Interviewer: The target is the osmotically-inducible protein OsmY from Paraburkholderia.

Target sequence: MPTDASAQSQSIAASPARNRPDSELVRDVRRALARTPNLHSTAIHVQARRGVVTLTGWVPQRAQVQRAGSVARSVRGVRQVINHLNVRTRGASGH

Starting minibinder: SNIEKKIKEFDKLLKKLAKGKNEKKIMEETLEVLWDIMDLIVAEVDSPKEKRKYRRMMLKILKKYIPKLSPPYAEEARFIYEYIEKELN

Backbone model:
Amino acid sequence: MPTDASAQSQSIAASPARNRPDSELVRDVRRALARTPNLHSTAIHVQARRGVVTLTGWVPQRAQVQRAGSVARSVRGVRQVINHLNVRTRGASGH
Amino acid sequence: SNIEKKIKEFDKLLKKLAKGKNEKKIMEETLEVLWDIMDLIVAEVDSPKEKRKYRRMMLKILKKYIPKLSPPYAEEARFIYEYIEKELN
């Protein structure tokens, strides 16, 4: 007795796939960054091409560079993050 | 052009920012428009001379409003200025 729908091995094609449109990916990464506590995300520039997200711009603390990269990697459809954020401090810890 | 319309929106947002109401929200909107413009320049403008023209337009707008902004937003606007200036090369 067939299981698994032996009807046709359509093998599925639910192929892989896919590159989400770059504009959707940028928007979702920007949203994820904006919702992240303890992350100054408004100065982060997000670009995407074919699942590769590039972060440029600035954050006030080194820890935020890593946090932004981790958040961007967690967004569905992101395959790679290139993290070029600069740390901009004012001598002391500013806010 | 579409880029020029966005640059006018950038000018308008900086003007609002200088008025001192809802500064955090307006600064967030201003940065979103900034990044949209920078991306449009790369995507839609083929001539390096014309790319520099649009970037200089944005620098002139920033220079106009920076002295009118409260200190945290003036500092952010100065960093934006430096960022765009770096892109002129």

Designer: All structures and binding effects described here come from a prediction model, not from laboratory measurements.

Interviewer: The first step changes the binder's L to A at position 31 and E to S at 76. L31 rests against target T42, while E76 leans on target W58 and hydrogen-bonds to it. What happens?

Designer: The prediction is about level, so the start remains our reference. The binder shifts: A31 grazes target T42, S76 grazes target H40 and T42, and binder W35 and I80 leave W58. Binder M27 now meets T42, which may compensate.

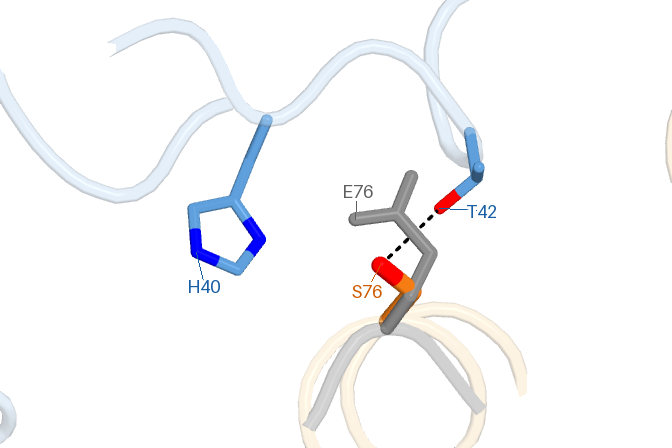
E to S at binder position 76 near target H40 and T42, with the old binder overlaid on the new pose, the old side chain gray, the new orange and target residues blue. Only one of the repeated predictions is pictured each time, with dashes for its possible hydrogen bonds; the discussion ignores those that don't recur across predictions.

Interviewer: What about W to M at position 35, with E to D at 75? W35 lies against target A43, I44, H45 and W58, and E75 forms a salt bridge with target R90.

Designer: That comes out behind in the prediction, with no reliable placement of the binder. Methionine may be a poor substitute for the broad ring, but neither swap is isolated.

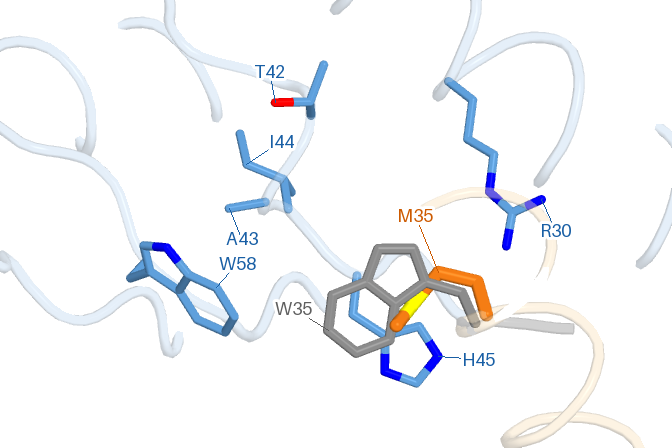
W to M at position 35, overlaid on the earlier pose, near target A43, I44, H45 and W58.

Interviewer: Next are W to Y at position 35, E to D at 75 and F to W at 79. F79 sits against target W58 and R88.

Designer: A predicted loss, and the binding mode is uncertain. Keeping 35 and 79 aromatic is not enough in this combination.

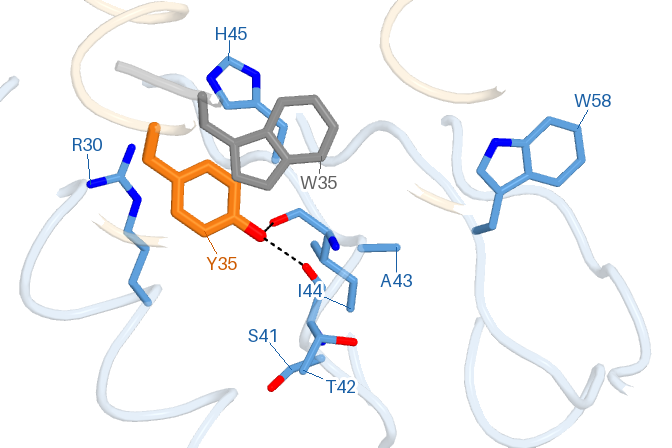
W to Y at position 35, with target A43, I44, H45 and W58.

Interviewer: And F to R at position 79 alone, replacing that ring beside target W58 and R88?

Designer: The predicted effect is negative, with no dependable pose. Losing aromatic packing or bringing a positive charge near R88 may be costly in this version of the binder.

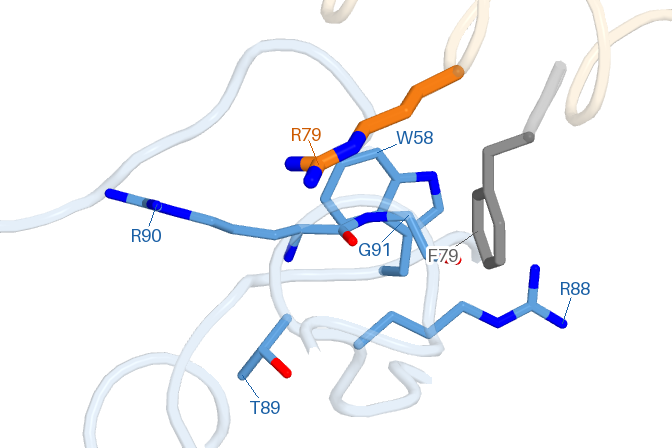
F to R at position 79, with target W58, R88 and R90.

Interviewer: Now D to W at position 36, E to L at 76 and I to F at 80. D36 has no regular partner, and the other two touch target W58.

Designer: This is a poorer predicted binder that finds no convincing fit. Extra hydrophobic bulk might crowd the interface.

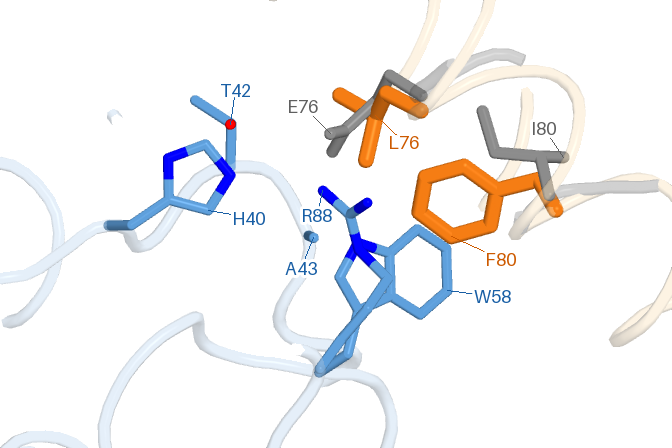
E to L at position 76 and I to F at 80, overlaid on the earlier pose, near target W58 and R88.

Interviewer: How about D to E at position 39, F to W at 79 and I to F at 80? D39 hydrogen-bonds to target H45 and Q47, while the others contact target W58.

Designer: It falls behind in the prediction, and its placement is unclear. All three side chains grow, perhaps beyond the room available.

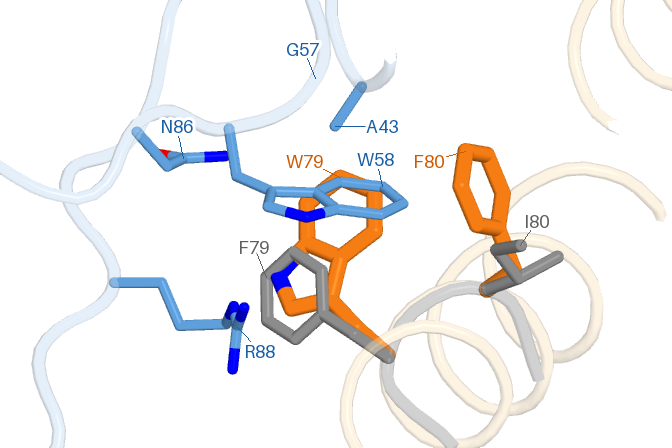
F to W at position 79 and I to F at 80, overlaid on the earlier pose, near target W58 and R88.

Interviewer: What does F to L at position 79 do by itself, next to target W58 and R88?

Designer: It gives a predicted loss and no trustworthy pose. Hydrophobic character alone seems insufficient, possibly because leucine lacks the ring's reach and flat face.

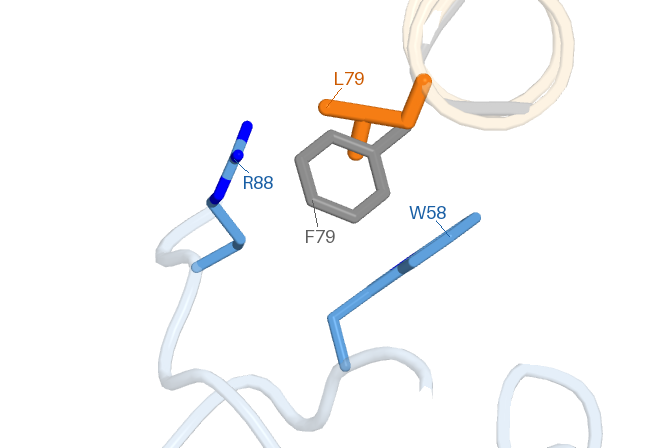
F to L at position 79, with target W58 and R88.

Interviewer: Take E to M at position 28, D to E at 39 and F to R at 79. E28 touches target T42, and the others have the partners already described.

Designer: The predicted effect is negative, with the binder's position unresolved. R79 already does poorly alone in this background, so we learn little about its companions.

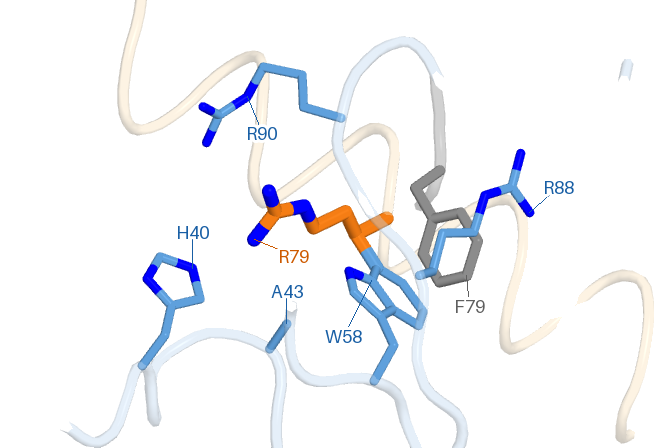
F to R at position 79, with target H40, A43, W58, R88 and R90.

Interviewer: Then E to Y at position 76 and F to Y at 79, both neighbors of target W58?

Designer: The pair comes out behind in the prediction. Without a credible pose, the contacts cannot say why.

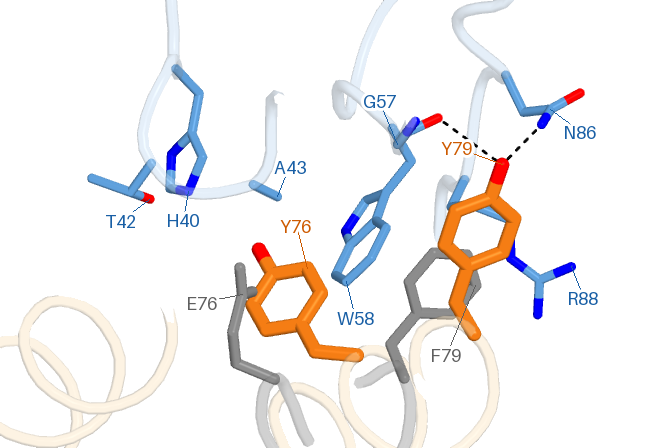
F to Y at position 79 and E to Y at 76, with target W58, N86 and R88.

Interviewer: This step has L to H at position 31, W to K at 35 and I to Y at 80. Together the old residues cover target T42 through H45, plus W58.

Designer: A predicted loss, with no settled arrangement. Trading the large ring for a flexible, charged lysine is a plausible cause.

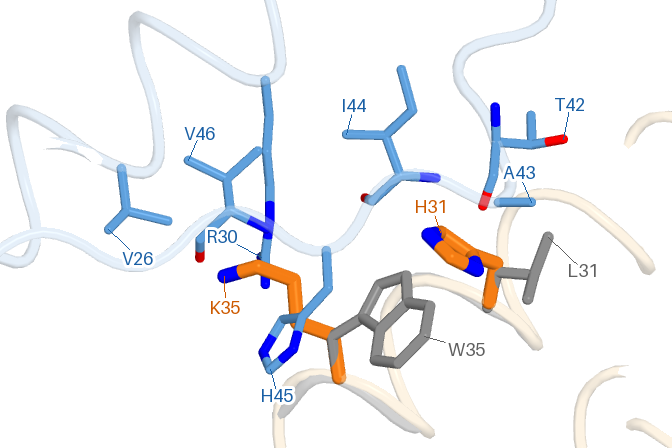
W to K at position 35 and L to H at 31, overlaid on the earlier pose, near target T42, A43, I44 and H45.

Interviewer: And L to H at position 31 alone, where leucine meets target T42?

Designer: That comes out ahead in the prediction and becomes the reference. H31 lies against both T42 and A43 of the target, and its flat, polar ring may suit that partly polar loop. The previous loss therefore probably involves the swaps at 35 or 80.

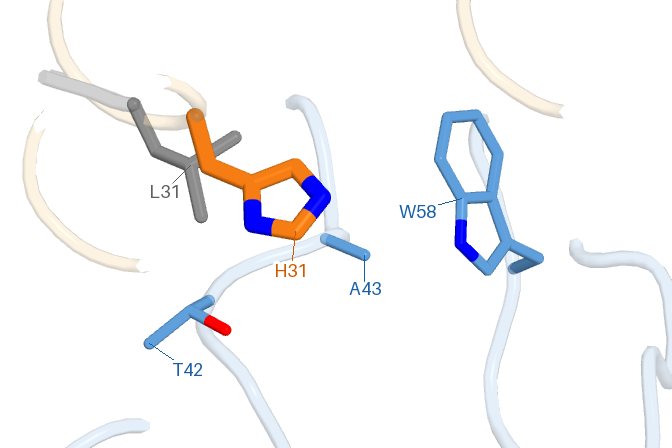
L to H at position 31, with target T42, A43 and W58.

Interviewer: Next come T to I at position 30, E to D at 75 and F to R at 79. T30 has no consistent contact. E75 now touches target R90 and hydrogen-bonds to the G91 backbone, while F79 rests on target W58 and R88.

Designer: A predicted gain, and all three are kept. I30 has no lasting partner, D75 only brushes target G91, A92 and S93, and binder E82 loses a salt bridge to R88. R79 retains the packing on W58 and R88 and hydrogen-bonds to the target's T89 backbone, perhaps offsetting the nearby positive charge of R88. Since the same swap loses in the starting design, its value seems to depend on the surrounding sequence.

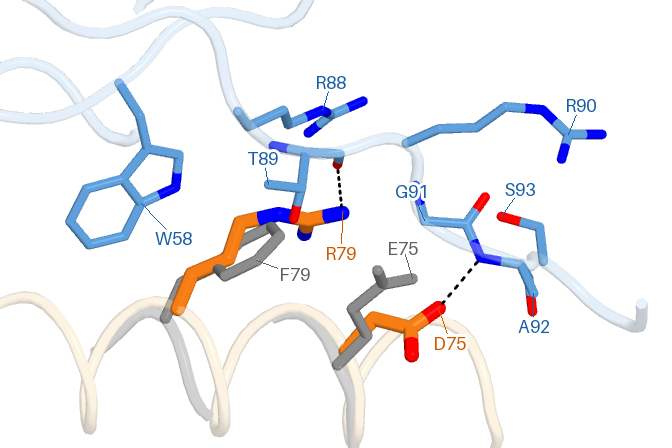
F to R at position 79 and E to D at 75, with target W58 and R88 through S93.

Interviewer: What about P to L at position 72, D to Y at 75 and R to F at 79? P72 has no stable contact, and the other two sit as you just described.

Designer: The predicted loss is large. L72 meets target S93, Y75 lies on target R90 and A92 and bonds to the G91 backbone, and F79 touches W58 and R88. But binder W35 and E76 lose hold of W58, and the T89 bond goes. The new loop contacts may not repay that, although the first step loses W58 contacts at no evident cost.

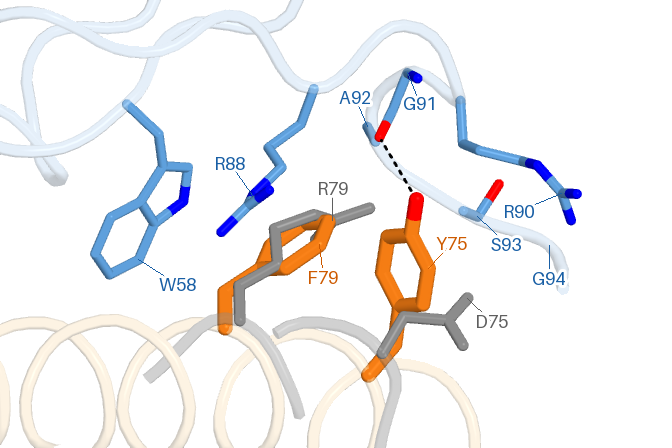
D to Y at position 75 and R to F at 79, with target W58, R88, R90, G91 and A92.

Interviewer: Now E to N at position 28, H to N at 31 and R to D at 79. On the target, E28 skims T42, H31 covers T42 and A43, and R79 reaches W58, R88 and T89.

Designer: That is a far poorer predicted binder, lacking any reliable pose. Aspartate complements R88 in charge but may be too short to pack there, and losing the histidine ring could also matter.

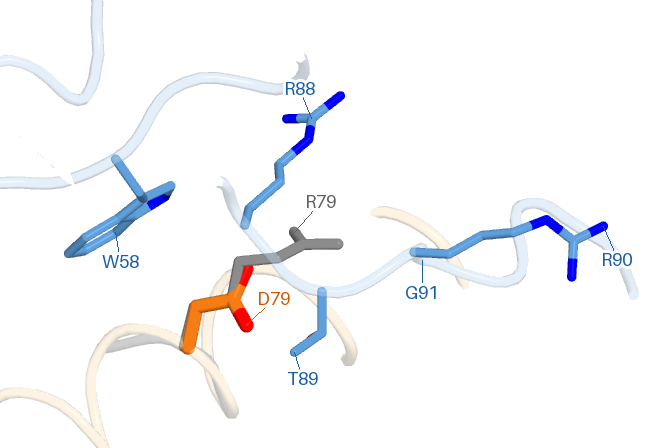
R to D at position 79, overlaid on the earlier pose, near target W58, R88 and T89.

Interviewer: How do E to D at position 28 and E to H at 87 fare? E28 only skims target T42, and E87 has no regular partner.

Designer: The predicted effect is positive, making this the reference. D28 still just grazes T42, while H87 settles against T56 on a target strand. That added packing is the likelier explanation, though the swaps are not separated.

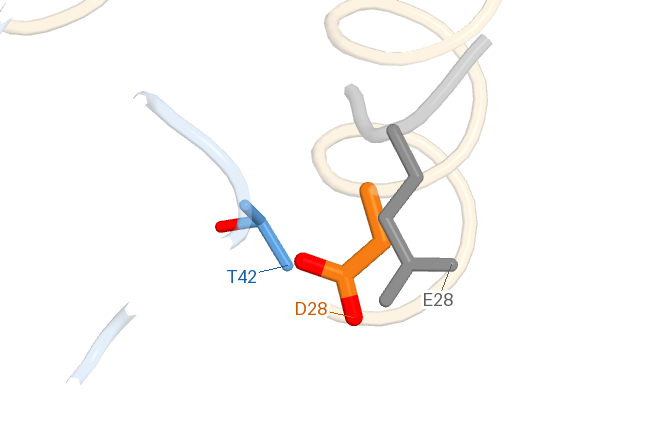
E to D at position 28, with target T42.

Interviewer: And E to A at position 32, D to E at 36 and P to E at 72? None consistently touches the target.

Designer: They come out ahead in the prediction and are kept. The new residues make no steady contacts either, so contacts do not explain the gain. All three generally favor helices more than those they replace, which might steady the binder.

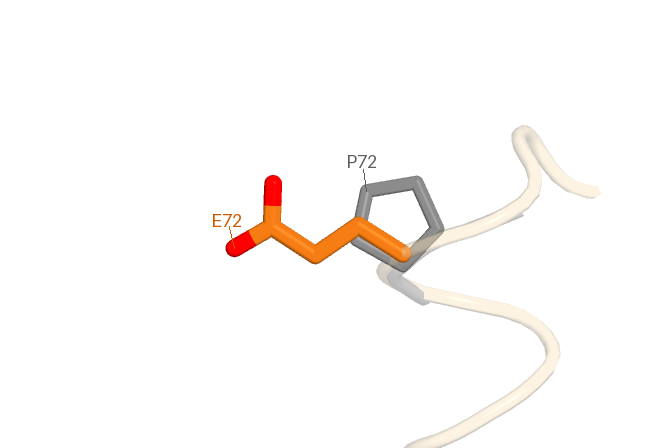
P to E at position 72, with no target residue close enough to draw.

Interviewer: Which design is best overall?

Designer: This last reference, a far better predicted binder than the start, with a confidently modelled interface. It carries D28, I30, H31, A32, E36, E72, D75, R79 and H87.

Final sequence: SNIEKKIKEFDKLLKKLAKGKNEKKIMDEIHAVLWEIMDLIVAEVDSPKEKRKYRRMMLKILKKYIPKLSPEYADEARRIYEYIEKHLN

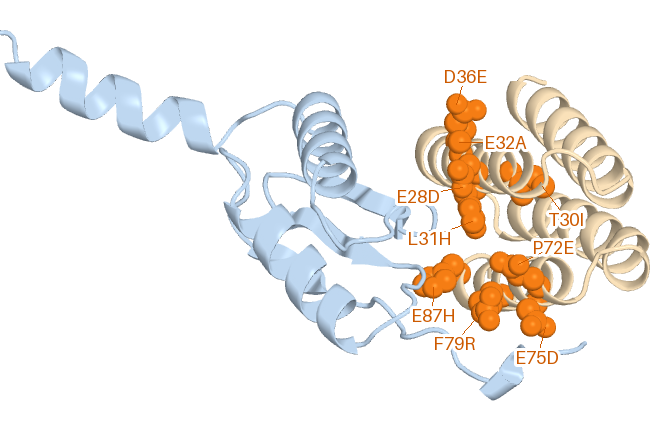
The final complex, with the target pale blue, the binder pale orange and side chains that differ from the start as orange spheres.

Interviewer: So what does this target want from a binder?

Designer: The predictions favor two helices covering target W58 and the stretch from T42 to H45. On the binder's second helix, that means histidine at 31 against target T42 and A43, and aspartate at 39 bonding to H45. Between them, tryptophan at 35 spans target A43, I44, H45 and W58 and hydrogen-bonds to the T42 and I44 backbone.

On the fourth helix, binder E76, R79, I80 and Y83 gather around target W58. E76 adds a salt bridge to target R88, Y83 hydrogen-bonds to target H45 and T56, and H87 also rests on T56. Position 79 seems to need reach and a flat group: phenylalanine in the starting context, or arginine alongside I30, H31 and D75.

The predictions discourage leucine at 79 and, on the weaker evidence of combined swaps, aspartate there, replacing W35, lengthening D39 or putting aromatic rings at 76 or 80.